# Mutating a nanobody against a GNAT family acetyltransferase

The target is an acetyltransferase (GNAT) family protein from Victivallales.

Target sequence: MNSNSVEYRELSVISPEMTEEMTELYRQAGWLAPEESGAFIPRAMAGSTVALGVFDGSRLIGMGRAVSDGVSDAYIQDIAVSPDYRKRGIGGEIVRHIVAALRARGIDWIGLVGEPGTEHFYEELGFTRKPGYTLWKL

Starting nanobody, numbered sequentially rather than by an antibody scheme: QVQLQESGGGLVQAGGSLRLSCAASGNINSDMLMGWYRQAPGKEREFVAGIYLGMPFYADSVKGRFTISRDNAKNTVYLQMNSLKPEDTAVYYCAAWDFDDNYDYWGQGTQVTVSS

Predicted starting complex, target first:
């Protein structure tokens, strides 16, 4: 089983080794410059209502998280898959696993900001595009 | 249409263990979210543990004490409850949710009573 044998795990504690693997995923996604530290990652994951890792053996090859107050809305963010593992449906399965974990906790208003060009991807997962909304960053 | 039947509840002393089973029948599939919820008298129903495509997840109050598992061949979900406390006393419900159909299915519940 050499192509689809990845394991999805909800994460509680982020080890130093996992922090380094996640830092690389952030860099590969363009969210961290090569010189920027990933030291924030353990606290970001600990503050997330759901933090999920995807593993090939012991190697972390994908991740995602959702932030919520646990009682109202949740937002999915930081969905990343190692370049060597892309185009295998793993990104969609990360989202499906996060949604399952959120719904089990009673959260059913679930949003995200999709990168341009990902509209079909999220529609296939059952999300509805909300036209007229814009992302504002300080 | 999915039917869920819980079993394994009962009376146990604090520190003890119980194993709950939830047998599923009907139009069940492997990508349903399945899980356990509980309701103590006078409280709202709360999430205990869930499993989706082999990934377990837990409420903070039960992490390290409870283990959820699924036997796909038997269409059965288990909740192994160890180190039980009086505050674990509740009716435990099995539930299933179909991601594609957005349905919720519930069992009738099984009583777990933990005496001090």
């Amino acid at each position: 089983m050499n192509s689809n044998s990845v394991e999805y795990r909800e994460l509680s504690v982020i080890s130093p080794e996992m922090t380094e693997e996640m830092t690389e995923l952030y860099r590969q996604a363009g969210w961290l410059a090569p010189e920027e530290s990933g030291a924030f990652i353990p606290r970001a994951m600990a503050g997330s209502t759901v933090a999920l890792g995807v593993f090939d053996g012991s190697r972390l090859i994908g991740m995602g998280r959702a932030v919520s107050d646990g009682v109202s809305d949740a937002y999915i963010q930081d969905i990343a898959v190692s370049p060597d593992y892309r185009k295998r449906g793993i990104g969609g399965e990360i989202v499906r696993h996060i949604v399952a974990a959120l719904r089990a906790r009673g959260i059913d208003w679930i949003g995200l900001v999709g990168e341009p060009g990902t509209e079909h991807f999220y529609e296939e997962l059952g999300f509805t595009r909300k036209p007229g909304y814009t992302l504002w960053k300080l | 249409q999915v039917q869920l039947q819980e079993s394994g509840g009962g009376l146990v002393q604090a520190g003890g263990s119980l194993r709950l089973s939830c047998a599923a029948s009907g139009n069940i599939n492997s990508d349903m979210l399945m899980g356990w919820y509980r309701q103590a008298p006078g409280k709202e129903r709360e999430f205990v543990a869930g499993i989706y495509l082999g990934m377990p997840f837990y409420a903070d109050s039960v992490k390290g004490r409870f283990t959820i598992s699924r036997d796909n061949a038997k269409n059965t979900v288990y909740l192994q409850m160890n180190s039980l406390k009086p505050e674990d006393t509740a009716v435990y419900y099995c539930a299933a949710w179909d991601f594609d159909d957005n349905y919720d299915y519930w069992g009738q519940g099984t009583q777990v009573t933990v005496s001090s």

All structures and binding effects described here are computed predictions, and none has been measured.

## 1. M55A

For the M55A mutant, predicted binding weakens relative to the starting design, our first baseline. The binder's Met55, in CDR2, lies against the target's Tyr8, Arg9, Leu52 and His97. With alanine, the nanobody has no reliable placement, perhaps because a methyl group cannot fill this patch.

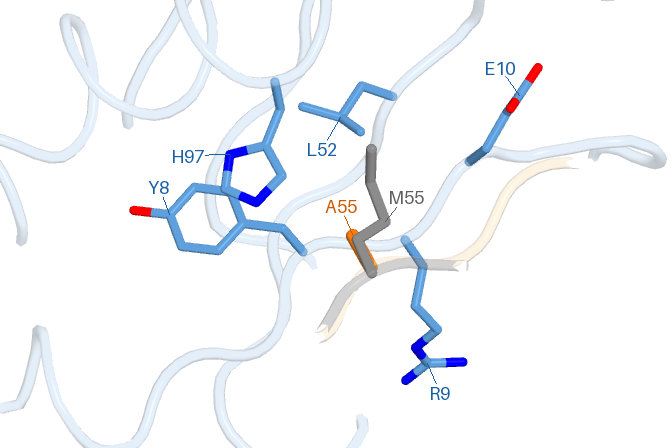
M55A beside target Tyr8, Arg9, Leu52 and His97, with the old side chain gray, the new one orange and target residues blue. Only one of the repeated predictions is pictured each time, with dashes for its possible hydrogen bonds; a bond that most other predictions lack is treated as absent in the text.

## 2. D100G

The D100G mutant's affinity is estimated to be close to the baseline's. Glycine removes the salt bridge from CDR3's Asp100 to target Arg96, and binder Asn102 loses its hydrogen bond to target Arg103. Both links appear dispensable, but without a gain the mutation is set aside.

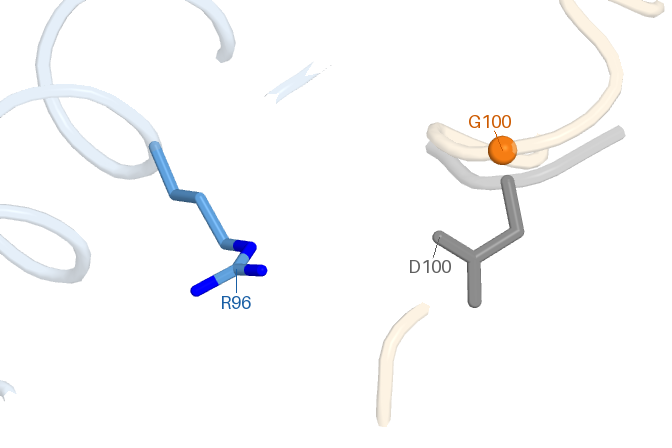
D100G beside target Arg96.

## 3. M55Y

M55Y is expected to leave the nanobody far less able to bind. Methionine's fit between target Tyr8, Arg9, Leu52 and His97 gives way to an uncertain binding arrangement. A rigid ring may be unable to follow the contours that a flexible chain does.

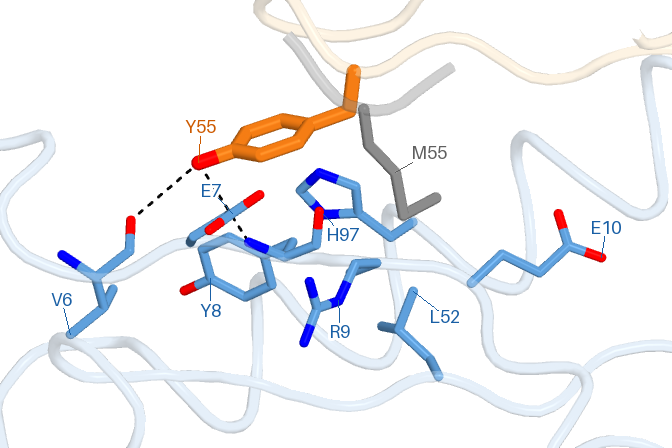
M55Y among target Tyr8, Arg9, Glu10, Leu52 and His97.

## 4. N102T

For N102T, modelled binding strength holds about steady, and the baseline stays. CDR3's Asn102 hydrogen bonds to target Arg103, whereas the shorter threonine only grazes it. This again suggests that the bond adds little, as is common where water competes for polar groups.

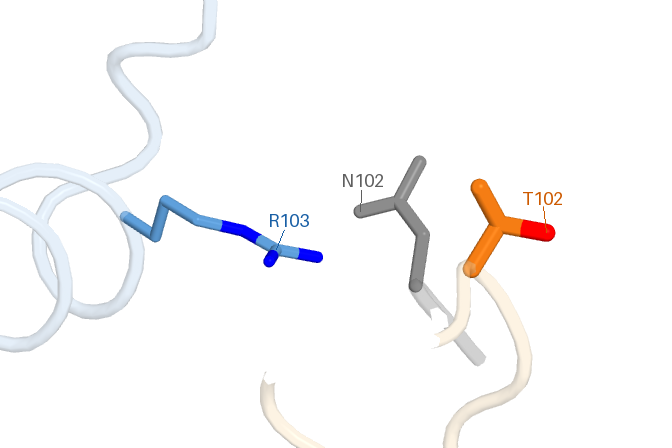
N102T beside target Arg103.

## 5. L33I+F57K+W97K

Estimated affinity for L33I+F57K+W97K is far below the baseline's. Beforehand, CDR1's Leu33 touches target Ala100 and Ala104, CDR2's Phe57 covers those and Ala101, and CDR3's Trp97 leans on target Arg103. The mutant cannot be placed with confidence. Charged lysines are plausibly poor substitutes for aromatic packing, though no single mutation can be blamed.

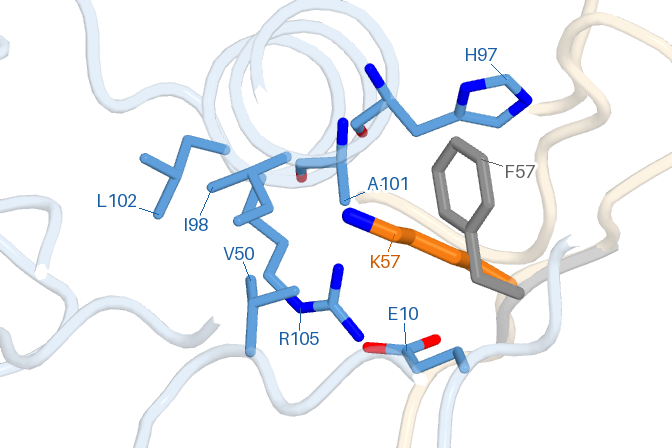
F57K, with the mutant overlaid on the baseline's pose, near target Glu10, His97, Ala101 and Arg105.

## 6. F57Y

F57Y is predicted to make the nanobody much less able to bind. Its Phe57 rests on target Ala100, Ala101 and Ala104, while the tyrosine version finds no dependable orientation. The only addition is a hydroxyl, which may be too bulky or too polar for this alanine-rich helix face.

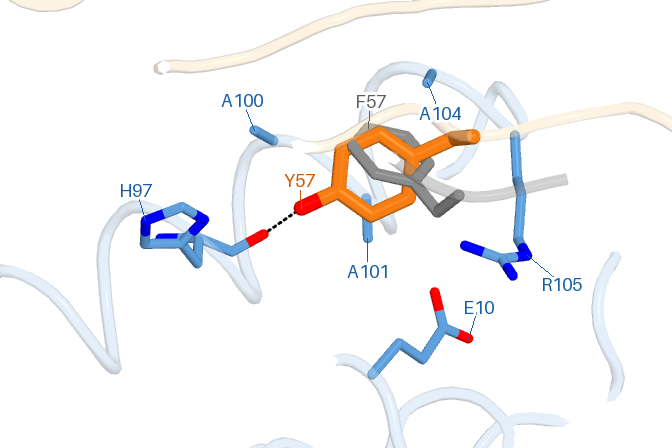
F57Y near target His97, Ala100, Ala101 and Ala104.

## 7. Y52E

For Y52E, computed binding strength drops sharply. CDR2's Tyr52 lies across target Arg96, His97 and Ala100, and with glutamate no trustworthy complex emerges. A negative charge near that arginine apparently cannot replace the ring's broad packing surface.

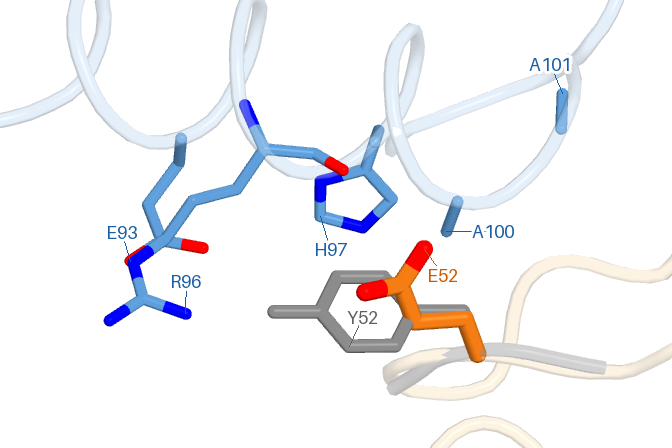
Y52E, overlaid on the baseline's pose, near target Arg96, His97 and Ala100.

## 8. L53R+D98S

The L53R+D98S mutant's affinity is estimated to exceed the baseline's. In CDR2, Leu53 touches target His97; arginine instead reaches target Glu93, packing against it and forming a salt bridge. CDR3's position 98 has no lasting contact before or after, and binder Asp100 loses its bridge to target Arg96. The new charge pair is a plausible cause, but the mutations are not tested separately. Both enter the baseline.

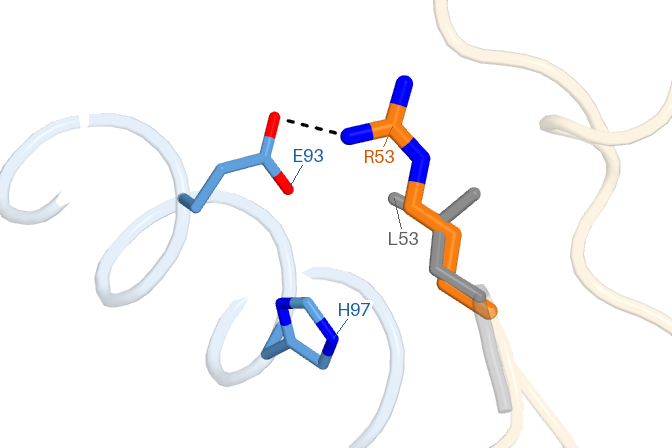
L53R beside target Glu93 and His97.

## 9. M55F

M55F is expected to leave the nanobody far less able to bind than the new baseline. Its Met55 here contacts target Tyr8, Arg9, Glu10, Leu52 and His97, and phenylalanine leaves the placement unresolved. Since this ring has no hydroxyl, shape seems a likelier problem than polarity.

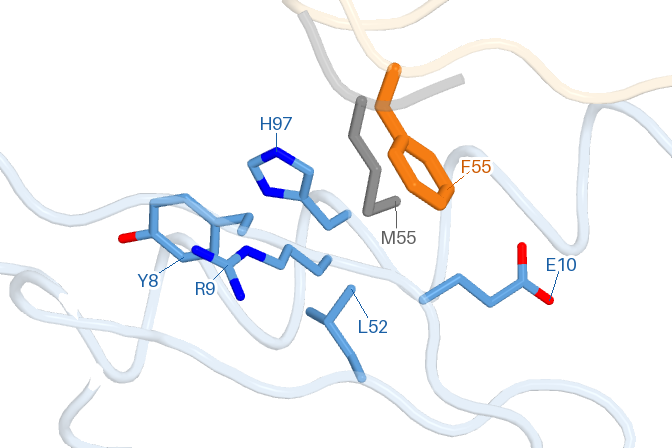
M55F among target Tyr8, Arg9, Glu10, Leu52 and His97.

## 10. L33V+F99L+D101G

For L33V+F99L+D101G, predicted binding strengthens, and all three mutations carry forward. CDR1's smaller Val33 keeps target Ala100 but releases Ala104. In CDR3, Leu99 retains phenylalanine's contacts with target Arg96 and Val99, adds Ala100 and makes a backbone hydrogen bond to Arg103. Binder Gly101 brushes that arginine, where aspartate had no stable contact.

Elsewhere, binder Tyr52 and Tyr58 gain backbone hydrogen bonds to target His97 and Arg105, respectively. Against this, binder Lys63 approaches the like-charged Arg105, and binder Asp104 loses its salt bridge to target Arg103. Smaller side chains may let the loops settle better on the helix, though the credit belongs to the set.

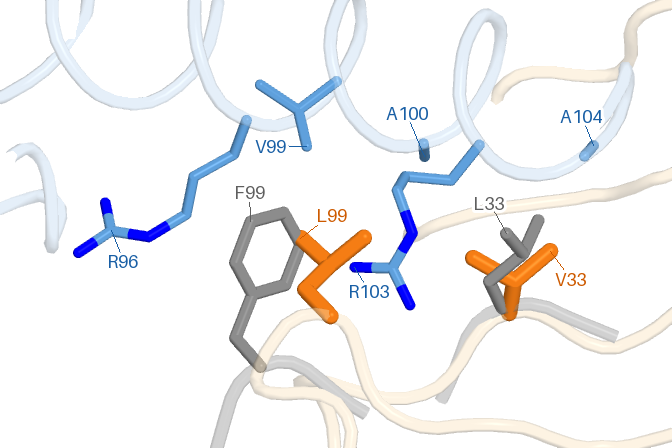
F99L and L33V near target Arg96, Val99, Ala100, Arg103 and Ala104.

## 11. S98T

The S98T mutant's estimated affinity is near the baseline's. CDR3's Ser98 only skims target Arg103, and threonine makes no persistent contact, so the extra methyl group seems to have nothing to engage. Serine stays.

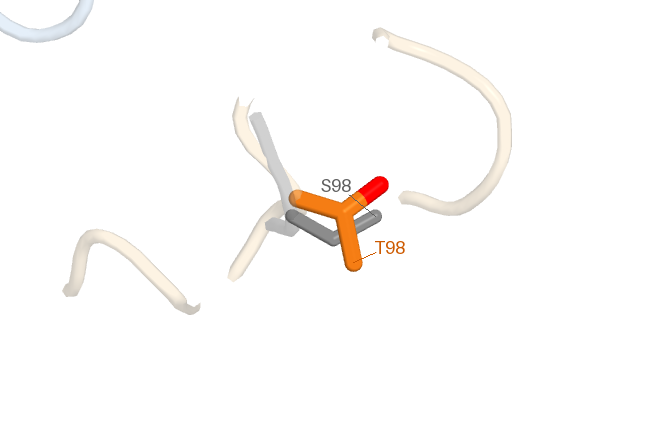
S98T, with no target residue close enough to draw.

## 12. P56K+Y58W

P56K+Y58W is predicted to leave the nanobody about as able to bind, and is not adopted. In CDR2, Lys56 grazes target Glu10 as proline does, forming no salt bridge. Trp58 trades tyrosine's backbone hydrogen bond to target Arg105 for faint contact with Glu10 and Arg105. Binder Arg53 gains packing on target His97 as binder Tyr52 loses its bond there, and binder Lys63 no longer sits near Arg105. These shifts may cancel.

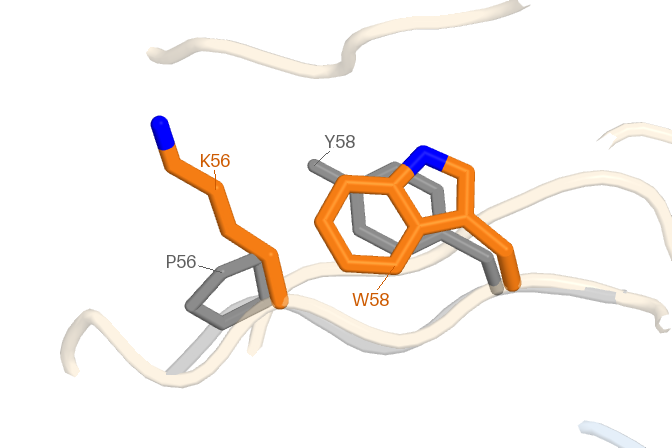
Y58W and P56K, with no target residue close enough to draw.

## 13. M55L+W97L

For M55L+W97L, computed binding strength is roughly unchanged, so the baseline stands. Binder Leu55 keeps target Arg9 and His97 but loses Tyr8 and Leu52. Binder Trp97, by now against target Ala104, becomes a leucine against Arg103, which also gains a backbone hydrogen bond from binder Ser98 and a salt bridge from Asp104. The binder's Tyr52 and Tyr58 lose their backbone bonds, and its Phe57 leaves target Ala100. Gains in CDR3 may offset losses in CDR2.

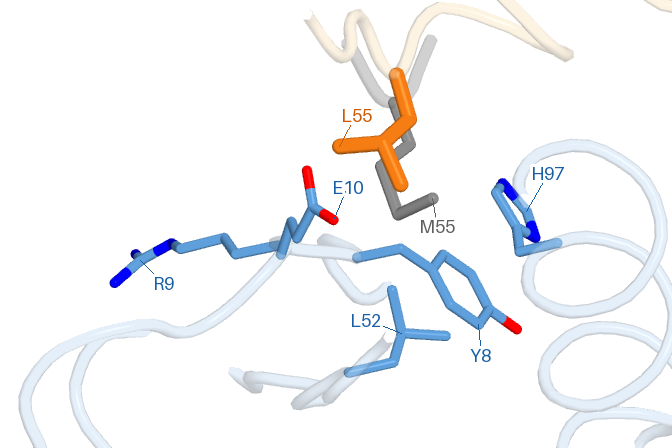
M55L among target Tyr8, Arg9, Leu52 and His97.

## 14. F57W

Estimated affinity for F57W is far lower than the baseline's. Tryptophan covers target Ala100, Ala101 and Ala104 just as phenylalanine does, while target Arg105 loses its bond to binder Tyr58 and its proximity to binder Lys63. These contacts hardly explain so large a drop; the bigger ring may simply fit poorly.

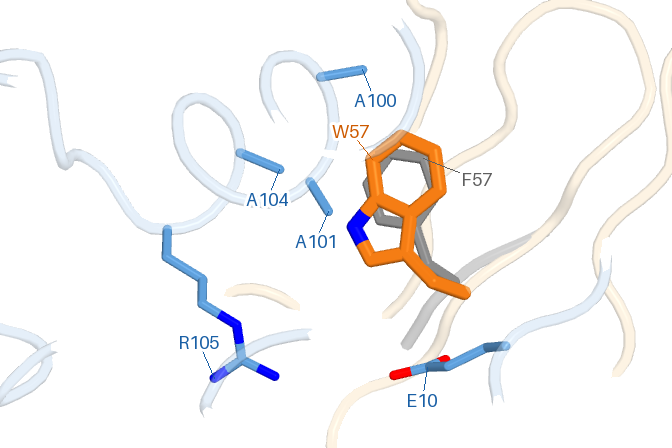
F57W near target Ala100, Ala101, Ala104 and Arg105.

## 15. F57Y

On the current baseline, F57Y is again expected to leave the nanobody far less able to bind. Tyrosine hydrogen bonds to the backbone and side chain of target His97 and keeps Ala100 and Ala101, but loses Ala104. Binder Tyr52 and Tyr58 also lose their backbone bonds. New hydrogen bonds apparently need not repay a disturbed nonpolar fit.

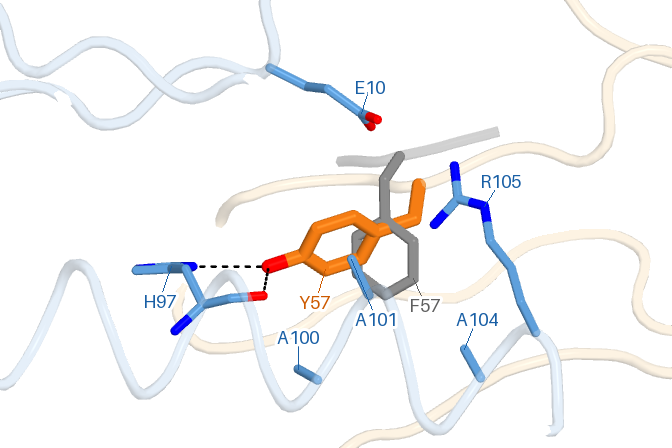
F57Y beside target His97, Ala100, Ala101 and Ala104.

## 16. W97L

For W97L alone, predicted binding grows stronger, and the mutation joins the baseline. Leucine exchanges tryptophan's contact with target Ala104 for packing on Arg103, which gains a backbone hydrogen bond from binder Ser98 and a salt bridge from binder Asp104. Framework Tyr37 now packs against target Ala104. These gains appear to outweigh losing the backbone bonds of binder Tyr52 and Tyr58 and the contact of Phe57 with target Ala100.

Because M55L+W97L is neutral against the same baseline, M55L probably cancels the benefit in that pair.

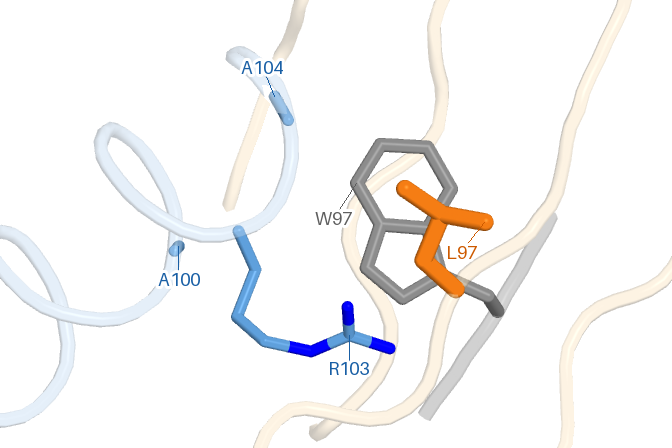
W97L near target Ala100, Arg103 and Ala104.

## 17. M55L+P56S+L99F

The M55L+P56S+L99F mutant's affinity is estimated to be lower than the baseline's. Binder Leu55 again loses target Tyr8 and Leu52, while Ser56, like proline, only skims target Glu10. Binder Phe99 swaps target Ala100 for Leu125, and binder Asp31 gains a salt bridge to target Arg96. Lost packing at position 55 is a reasonable suspect, but is not isolated here.

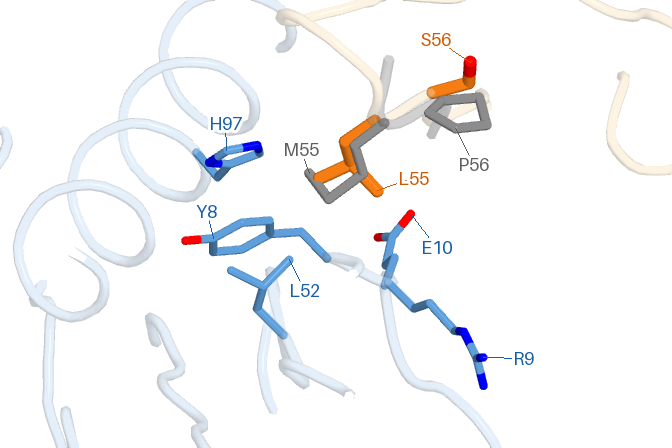
M55L and P56S near target Tyr8, Arg9, Glu10, Leu52 and His97.

## 18. M55F+N102D

M55F+N102D is predicted to leave the nanobody less able to bind. Binder Phe55 keeps methionine's partners and adds target Glu10, while CDR3's position 102 has no stable contact either way. The contacts do not explain the decline, although it agrees with the earlier results for rings at position 55.

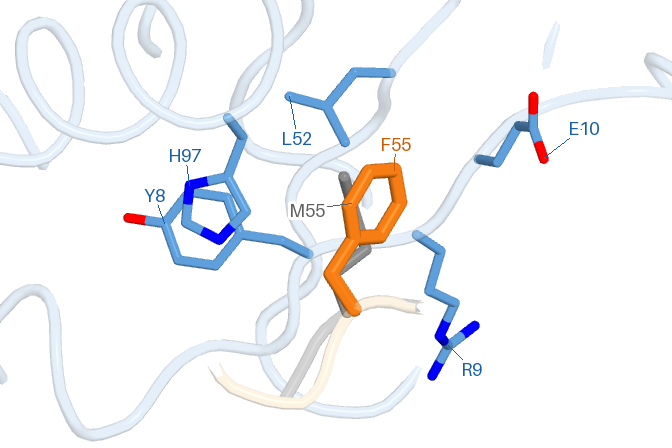
M55F beside target Tyr8, Arg9, Glu10, Leu52 and His97.

## What the target wants from a binder

The best design is mutant 16, which carries L33V+L53R+W97L+D98S+F99L+D101G. It is predicted to bind far better than the start, with a confidently modelled interface.

Final sequence: QVQLQESGGGLVQAGGSLRLSCAASGNINSDMVMGWYRQAPGKEREFVAGIYRGMPFYADSVKGRFTISRDNAKNTVYLQMNSLKPEDTAVYYCAALSLDGNYDYWGQGTQVTVSS

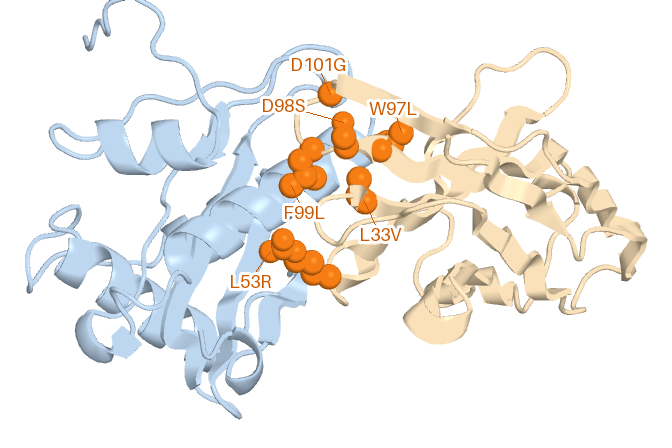
The final complex, with the target pale blue, the binder pale orange and side chains that differ from the start as orange spheres.

The predictions favor close nonpolar packing along the target helix from Arg96 to Arg105. The binder supplies it through Tyr52, Phe57, framework Tyr37 and Phe47, and the modest aliphatic side chains of Val33, Leu97 and Leu99. Flexible methionine is the preferred residue tried at binder position 55, spanning from target His97 to Tyr8, Arg9 and Leu52 on the strands.

Polar contacts complete the favored design: binder Arg53 pairs with target Glu93, binder Ser98 and Asp104 hold target Arg103, and binder Tyr37 bonds to the backbone of target Ala104. The predictions argue against shortening, branching or adding a ring at binder position 55, enlarging Phe57 or making it polar, and replacing Tyr52 with glutamate.